Q: The target is a regulatory protein from Enterobacterales, possibly just one domain of it: MKRETQKEHNGSFAPDSKEPVINRIFKLVDRYRSRNEAAKAWGININTLQNYYKRKDLSPVPRKTLLEKIAQCEGVSLEWLQTGEGKNQK

The starting binder is a nanobody: QVQLQESGGGLVQAGGSLRLSCAASGNISRFQAMGWYRQAPGKERELVAGIFGFGGTVYADSVKGRFTISRDNAKNTVYLQMNSLKPEDTAVYYCAVTRAAGRLYRGEGDYWGQGTQVTVSS

The two are predicted to dock like this:
């Protein structure tokens, strides 16, 4: 028997479903053929990116300087990357 | 606003080499990625090589070890050195630039060149 349900409670007190910042980063990584190629594009160490995947269930929040770099490389606003609000600018 | 001109294509025997150039008429330093694509008759256009603003490079598996992408920021030019050419490399080669590095893999360039033909005879 699983300890976790398939979804959050769907009542009037359901939590805000705002997505964590790291999930938006992973969506940007999915544009690439591999995590290594995304890291090359962003000029970051692949181990930095791999560690975020290993700890994704903890919803890690990268430093602002890394978020700024990723936002610049992908042509998205920092606001969208940090919060999910606004539109990515492609 | 930015115009791209490819050159260096031509006819070459298998095993030979060519160097493609992509000269830009405008400032390309603020694009996050530049790439070479190719399209053979009856096939979809594919990414051959890409170079990113921070210097990283990527290659299609079919060209790794044979092709090298590079750029000269002072000349606003991107190069593709193609060695050990095979008949399968025959295609029109296009350069492109994009503001969003991940879009390189989707073939979504902001500006494109007109293409240069590369023909590799057996």
């Amino acid at each position: 028997m699983k300890r976790e349900t398939q979804k959050e409670h769907n009542g009037s007190f359901a939590p805000d479903s705002k997505e964590p910042v790291i999930n938006r980063i992973f969506k940007l990584v999915d544009r690439y053929r591999s995590r290594n190629e995304a890291a090359k594009a962003w000029g970051i160490n692949i181990n930095t990116l791999q560690n975020y995947y290993k700890r994704k269930d903890l919803s890690p929040v990268p430093r602002k300087t890394l978020l700024e770099k990723i936002a610049q490389c992908e042509g998205v606003s920092l606001e969208w990357l940090q919060t999910g609000e606004g539109k990515n600018q492609k | 606003q930015v115009q791209l001109q490819e050159s260096g294509g031509g006819l070459v025997q298998a095993g030979g080499s060519l160097r493609l150039s992509c000269a830009a008429s405008g400032n390309i330093s603020r694009f996050q990625a530049m790439g070479w694509y190719r399209q053979a008759p009856g096939k979809e256009r594919e990414l051959v090589a890409g170079i990113f603003g921070f210097g990283g490079t990527v290659y299609a598996d079919s060209v790794k070890g044979r092709f090298t992408i590079s750029r000269d920021n002072a000349k606003n030019t991107v190069y593709l050195q193609m060695n050990s050419l095979k008949p399968e490399d025959t295609a029109v080669y296009y350069c492109a630039v994009t503001r969003a590095a991940g879009r390189l893999y989707r073939g979504e360039g902001d500006y494109w060149g007109q293409g240069t033909q590369v023909t590799v005879s057996s």

How does it sit on the target?

A: All structures and binding effects here are computed predictions, not experimental findings. Numbering is sequential along each chain, with no antibody scheme.

The binder's CDR2 loop lays Phe52, Phe54 and Val58 against a patch around target Glu37, Ala41 and Trp42. In CDR3, the backbone of Ala101 and Gly102 hydrogen-bonds to target Tyr32, Cys73 and Glu74, while Tyr105 reaches target Glu37. CDR1 makes contact through Gln32.

Q: Binder Arg30, in CDR1, has no lasting contact with the target. Suppose someone swaps Arg30 to Ser. Would that be an upgrade for binding?

A: No, the prediction is more of a wash. Serine makes no lasting contact either, which probably explains why losing the charge matters so little. The starting design remains the running best.

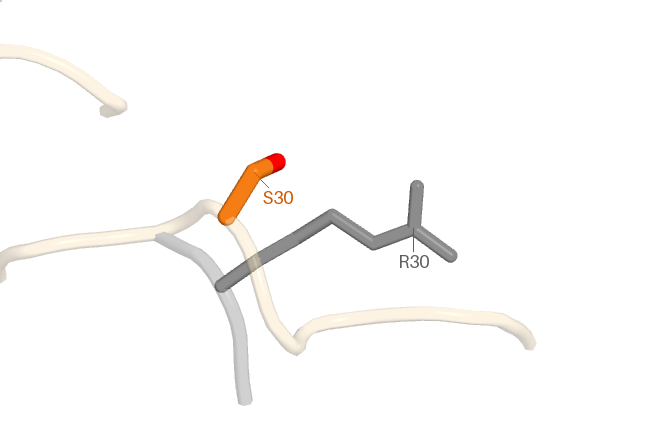
Arg30 to Ser, with the old side chain gray and the new one orange; target residues, blue in close-ups, are too distant to appear. Throughout, dashed lines are the polar contacts of just the one model drawn; the description keeps to bonds found in a majority of the models.

Q: In CDR2, Phe52 rests on target Ala41, and the Tyr59 backbone hydrogen-bonds to target Arg33. Does swapping Phe52 to Ile and Tyr59 to Pro make the association less stable?

A: Yes, it is predicted to become less stable, so neither is kept. Ile52 still meets Ala41, but Pro59 only grazes Arg33. Some contacts form elsewhere, while binder Tyr105 loses its hydrogen bond to target Glu37. Either the missing ring at 52 or proline's constraint on the backbone could be responsible.

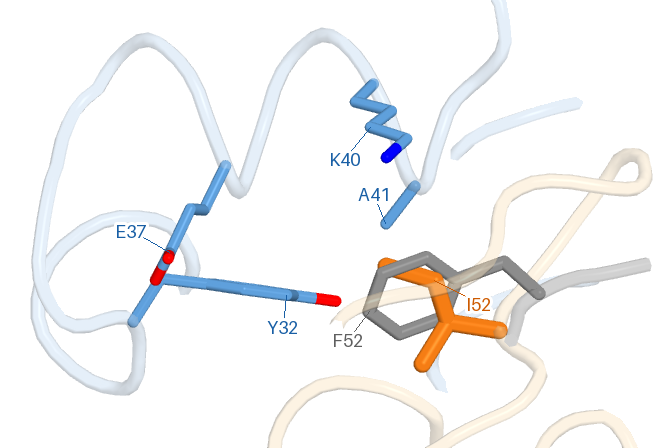
Phe52 to Ile, with target Tyr32, Glu37, Lys40 and Ala41.

Q: Binder Gln32 touches target Gln72 and Cys73, and binder Ala101 shares a backbone-to-backbone hydrogen bond with that cysteine. What's the likely effect of Gln32 to Phe with Ala101 to Leu?

A: Likely a large loss in predicted binding, and both are dropped. The variant cannot be placed reliably on the target. Added bulk may be the trouble, but neither swap can be singled out.

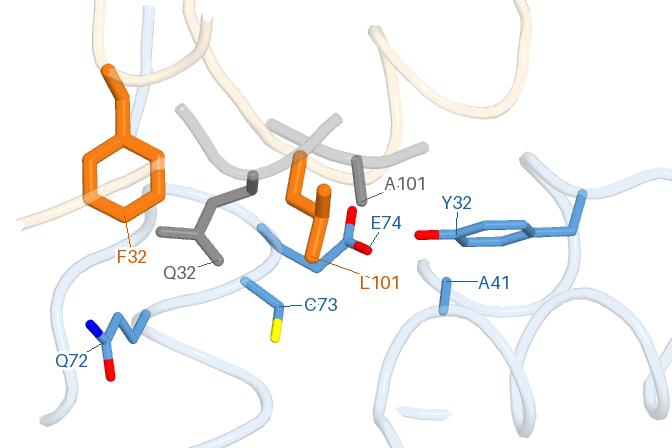
Gln32 to Phe and Ala101 to Leu, with target Tyr32, Ala41, Gln72, Cys73 and Glu74.

Q: Binder Phe54 lies against target Trp42, Gly43, Lys69 and Cys73, the backbone partner of binder Ala101. Is the variant with Phe54 to Ser and Ala101 to Asp an upgrade or a downgrade?

A: A large predicted downgrade, so it is set aside. No dependable bound arrangement emerges. Serine gives up a broad hydrophobic surface, and aspartate brings negative charge near target Glu74; either could hurt.

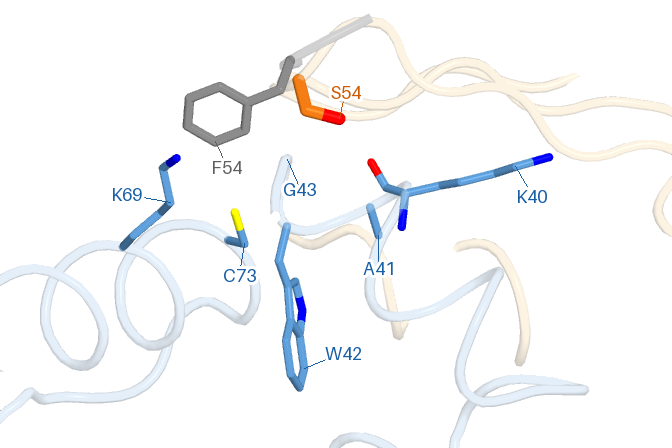
Phe54 to Ser, laid onto the earlier design's pose, with target Trp42, Gly43, Lys69 and Cys73.

Q: Binder Val58 leans on target Glu37. Would swapping Val58 to His be an upgrade?

A: No, a predicted downgrade, and valine stays. Histidine only brushes target Arg33 and Glu37, while binder Phe54 loses contact with target Gly43, and binder Tyr105 with Arg33. The flat ring seems to fit less well than a compact, branched side chain.

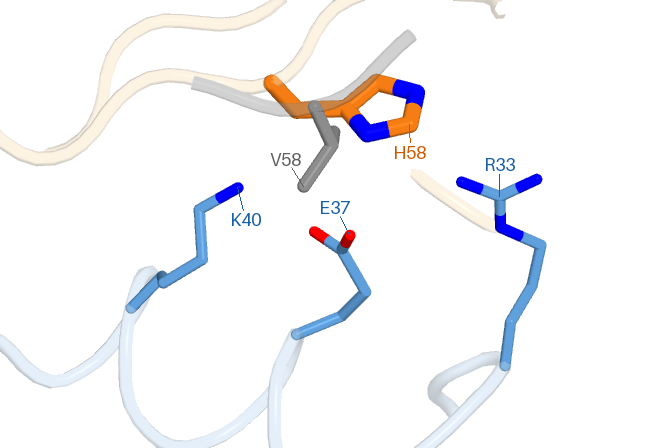
Val58 to His, with target Arg33, Glu37 and Lys40.

Q: Binder Gly107, in CDR3, has no consistent target contact. Does Gly107 to Leu make the association less stable?

A: No, the modelled association becomes more stable, and this variant is now the running best. Leucine has no consistent target contact either, so the contacts don't explain the gain. Replacing a flexible glycine might steady the loop.

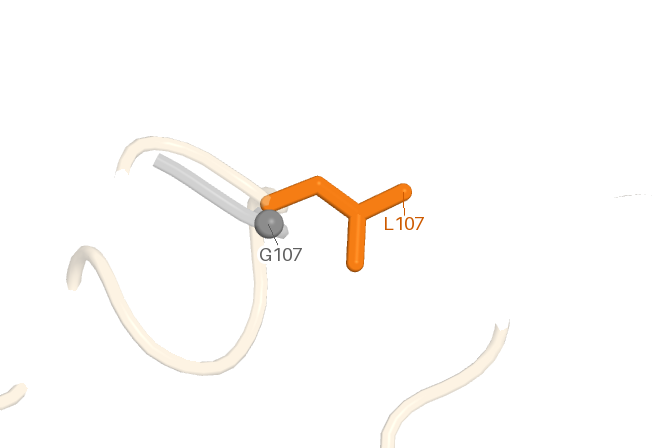
Gly107 to Leu, with no target residue near enough to draw.

Q: With Leu107 in place, binder Val58 still meets target Glu37. What's the likely effect of Val58 to Ile?

A: Likely no real change in predicted binding, so valine is retained. Isoleucine touches Glu37 too, and its similar branched, nonpolar shape presumably does the same job.

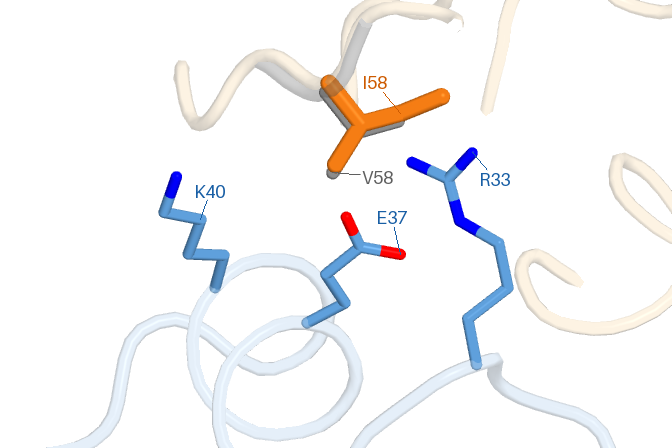
Val58 to Ile, with target Arg33, Glu37 and Lys40.

Q: Binder Gly53, in CDR2, has no regular target partner. Binder Tyr105 lies against target Tyr32, Arg33 and Glu37, hydrogen-bonding to the last. Is Gly53 to Ala with Tyr105 to Arg an upgrade or a downgrade?

A: A predicted upgrade, and both join the running best. Ala53 still has no regular partner, while Arg105 forms a salt bridge with Glu37, despite lying against the positive Arg33. Binder Asp61, in the framework, gains a salt bridge to Arg33 as binder Tyr59 loses its hydrogen bond there, and binder Phe52 picks up target Tyr32. Charge pairing is a plausible reason, though this variant doesn't separate the swaps.

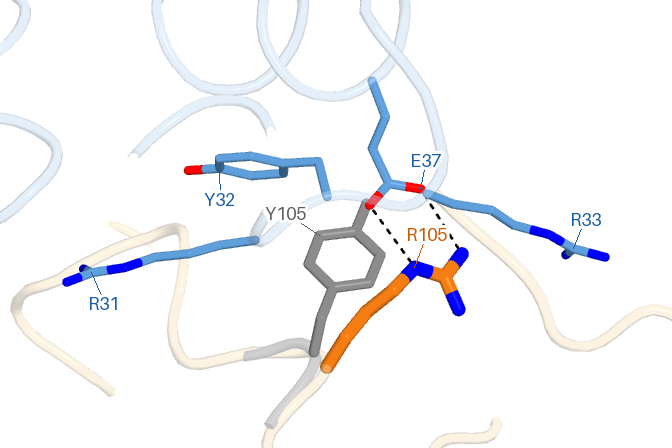
Tyr105 to Arg, with target Arg31, Tyr32, Arg33 and Glu37.

Q: The backbone of binder Gly102 hydrogen-bonds to target Tyr32 and Glu74. Suppose someone swaps Gly102 to Pro. Would that be an upgrade?

A: No, a steep predicted downgrade, so glycine stays. How the variant would sit is uncertain. Proline has no backbone NH to donate and cannot adopt many of glycine's angles, so it probably disrupts those bonds.

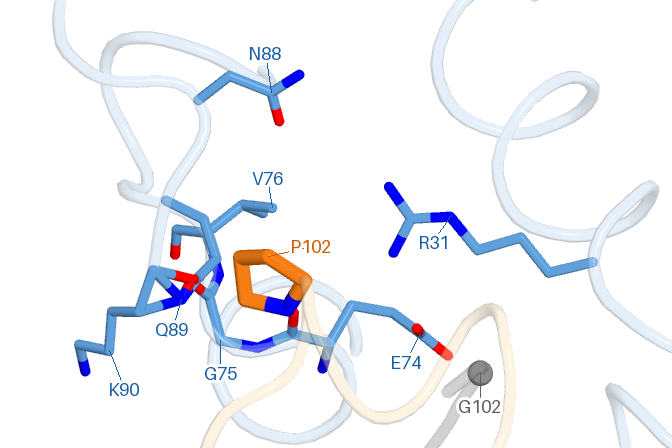
Gly102 to Pro, laid onto the earlier design's pose, with target residues including Arg31, Glu74 and Gly75.

Q: Binder Ala101 still bonds to the backbone of target Cys73. Does Ala101 to Ile alone make the association less stable?

A: Yes, far less stable in the prediction, and the swap is dropped. No trustworthy placement results. A backbone hydrogen bond needs close approach, which the bulkier side chain may prevent.

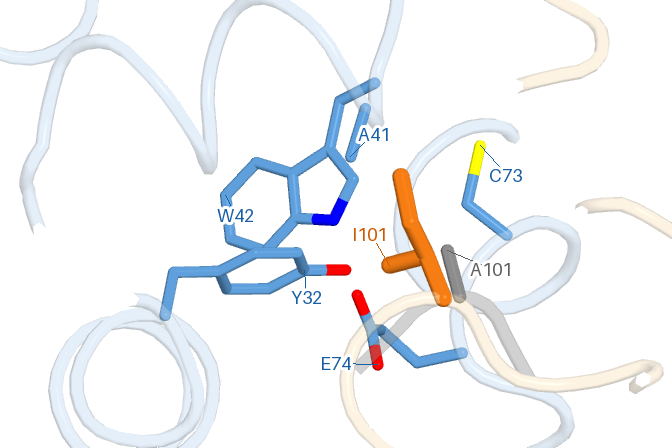
Ala101 to Ile, laid onto the earlier design's pose, with target Tyr32, Ala41, Trp42, Cys73 and Glu74.

Q: Binder Phe52 now contacts target Tyr32, Glu37, Lys40 and Ala41, while Gly56, also in CDR2, skims that lysine. What's the likely effect of Phe52 to Met with Gly56 to Leu?

A: Likely a large loss in computed binding, so neither carries forward. Met52 keeps only Tyr32 and Ala41, and Leu56 settles against Lys40 and Ala41. Binder Thr57 loses its backbone hydrogen bond to Lys40, and binder Phe54 leaves target Lys69. The lost ring or crowding by leucine could account for it.

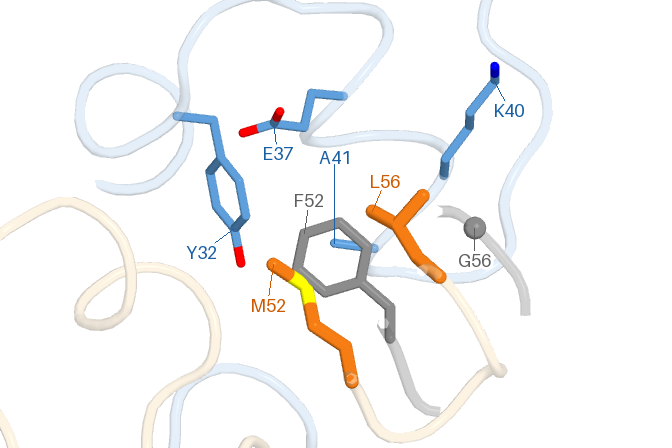
Phe52 to Met and Gly56 to Leu, with target Tyr32, Glu37, Lys40 and Ala41.

Q: Binder Ala100, in CDR3, sits against target Glu74. Is the Ala100 to Gly variant an upgrade or a downgrade?

A: Neither; it is predicted to be a sideways move, and alanine stays. Glycine makes only glancing contact with target Cys73, Glu74 and Gly75, suggesting that the methyl group's packing adds little.

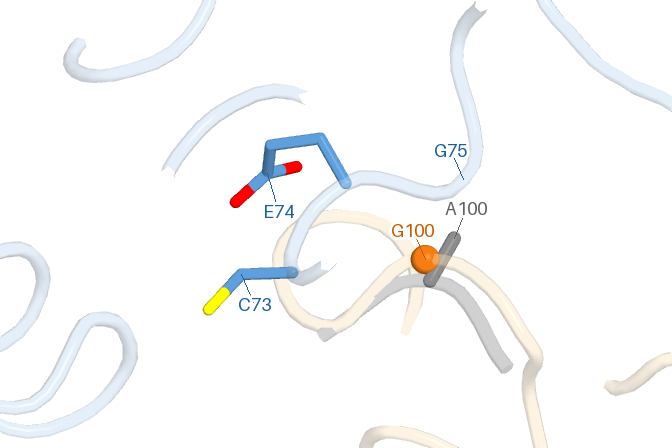
Ala100 to Gly, with target Cys73, Glu74 and Gly75.

Q: Back at the binder's backbone link to target Cys73, suppose someone swaps Ala101 to Met. Would that be an upgrade?

A: No, a large predicted downgrade, leaving the running best unchanged. Again the binder's position is unresolved. Flexible methionine fares like branched isoleucine, which points to size as the problem and fits the paired variants carrying leucine or aspartate here.

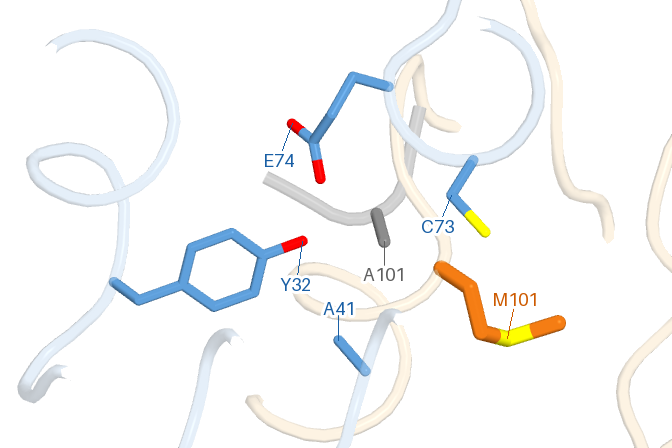
Ala101 to Met, with target Tyr32, Ala41, Cys73 and Glu74.

Q: Binder Arg105 touches target Arg33 and forms a salt bridge with target Glu37. Does Arg105 to Asn make the association less stable?

A: Yes, the computed association is less stable, so arginine is kept. Asparagine still touches Arg33 and hydrogen-bonds to Glu37, but the salt bridge is gone, as is the one from binder Asp61 to Arg33. A short, neutral side chain apparently cannot replace arginine's reach and charge.

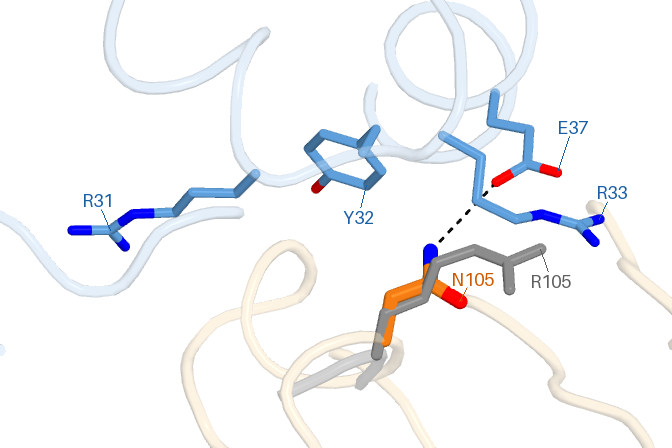
Arg105 to Asn, with target Arg31, Tyr32, Arg33 and Glu37.

Q: Binder Phe52 spans target Tyr32, Glu37, Lys40 and Ala41. What's the likely effect of Phe52 to His alone?

A: Likely a large loss in modelled binding, so phenylalanine stays. The complex is too uncertain to read contacts from. Histidine is smaller and more polar, so the site seems to prefer a large hydrophobic ring, consistent with the paired variants carrying isoleucine or methionine here.

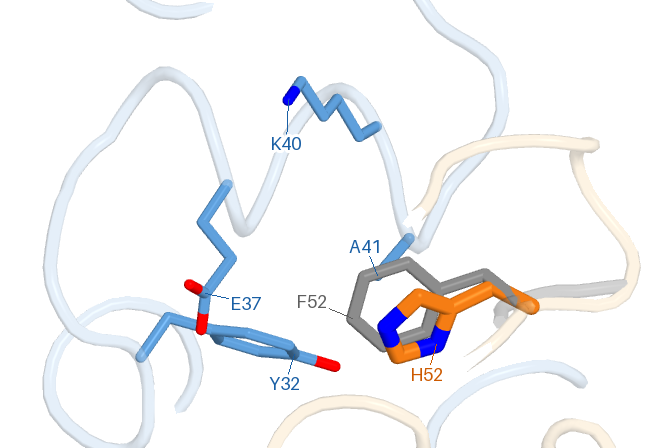
Phe52 to His, laid onto the earlier design's pose, with target Tyr32, Glu37, Lys40 and Ala41.

Q: Binder Gly56 only just reaches target Lys40. Is the Gly56 to Ser variant an upgrade or a downgrade?

A: A predicted upgrade, and it becomes the running best. Serine rests against Lys40, perhaps filling a small gap. However, binder Phe52 loses its contact with that lysine, binder Thr57 its hydrogen bond to it, and binder Phe54 its contact with target Lys69, so the contacts explain the gain only partly.

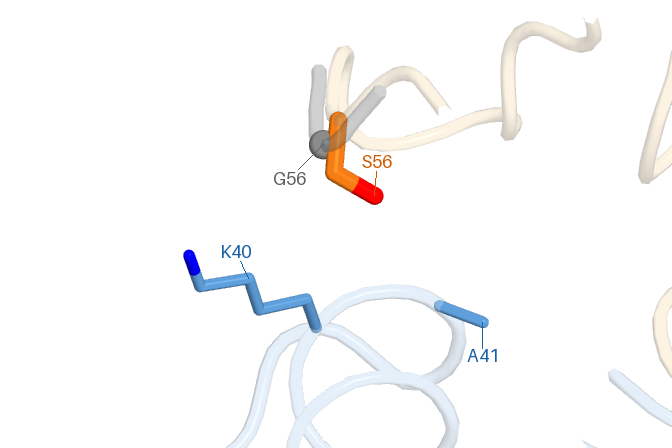
Gly56 to Ser, with target Lys40 and Ala41.

Q: Binder Val58 remains against target Glu37. Suppose someone swaps Val58 to Tyr. Would that be an upgrade?

A: No, a severe predicted downgrade, and it is discarded. Tyrosine instead touches and hydrogen-bonds to target Arg33, and binder Arg105 loses its salt bridge with Glu37. As with histidine, a ring here seems to disturb neighbouring contacts.

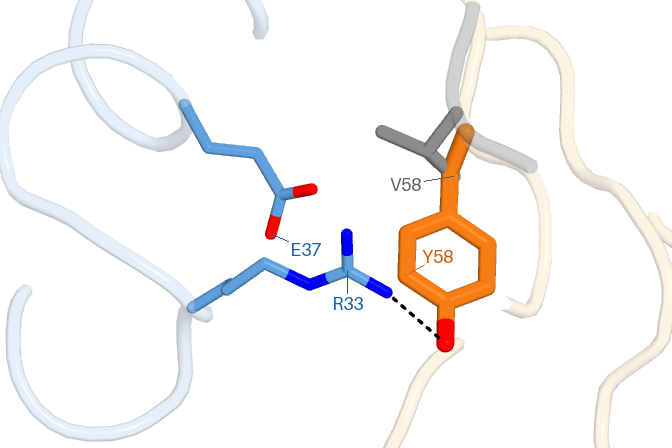
Val58 to Tyr, with target Arg33 and Glu37.

Q: In the running best, Arg105 lies against target Arg33 and pairs with target Glu37. Does returning Arg105 to Tyr make the association less stable?

A: Yes, it is expected to be less stable, so arginine stays. Tyrosine regains its original contacts, and binder Gln32 and Phe54 recover some of theirs. But the salt bridges to target Glu37 and Arg33 disappear, and binder Phe52 leaves target Tyr32. With Ala53 unchanged, this isolates an advantage for arginine, probably through charge pairing.

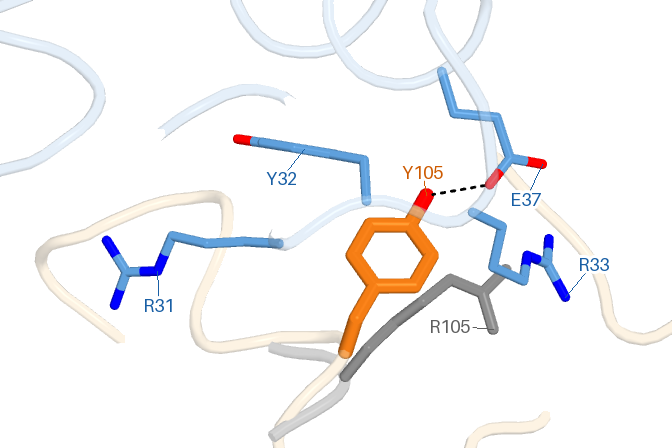
Arg105 to Tyr, with target Arg31, Tyr32, Arg33 and Glu37.

Q: Which design is best overall?

A: The one carrying Gly53 to Ala, Gly56 to Ser, Tyr105 to Arg and Gly107 to Leu. It is predicted to bind far better than the start, with a confidently modelled interface.

Its sequence is: QVQLQESGGGLVQAGGSLRLSCAASGNISRFQAMGWYRQAPGKERELVAGIFAFGSTVYADSVKGRFTISRDNAKNTVYLQMNSLKPEDTAVYYCAVTRAAGRLRRLEGDYWGQGTQVTVSS

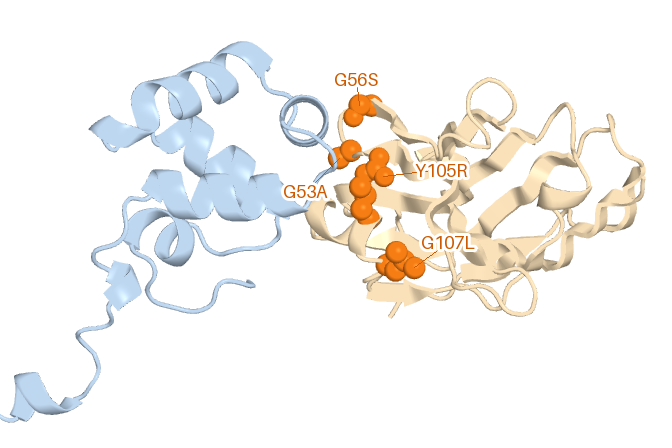
The final complex, with the target pale blue, the binder pale orange and the side chains that differ from the start as orange spheres.

Q: So what does this target want from a binder?

A: The predictions favor small residues in CDR3, Ala101 and Gly102, whose backbone bonds to target Tyr32, Cys73 and Glu74. They favor binder Arg105 opposite target Glu37, accompanied by binder Asp61 opposite target Arg33.

In CDR2, they favor a hydrophobic aromatic ring at 52, serine over glycine at 56, and valine or isoleucine at 58. Binder Phe54 covers target Trp42 and Gly43, though neither its contribution nor that of binder Ala53 is isolated. Leucine at binder position 107 appears to help indirectly, while positions 30 and 100 tolerate the smaller residues tried.

The binder changes they argue against are bulk at 101, proline at 102, histidine at 52, rings at 58 and giving up the positive charge at 105.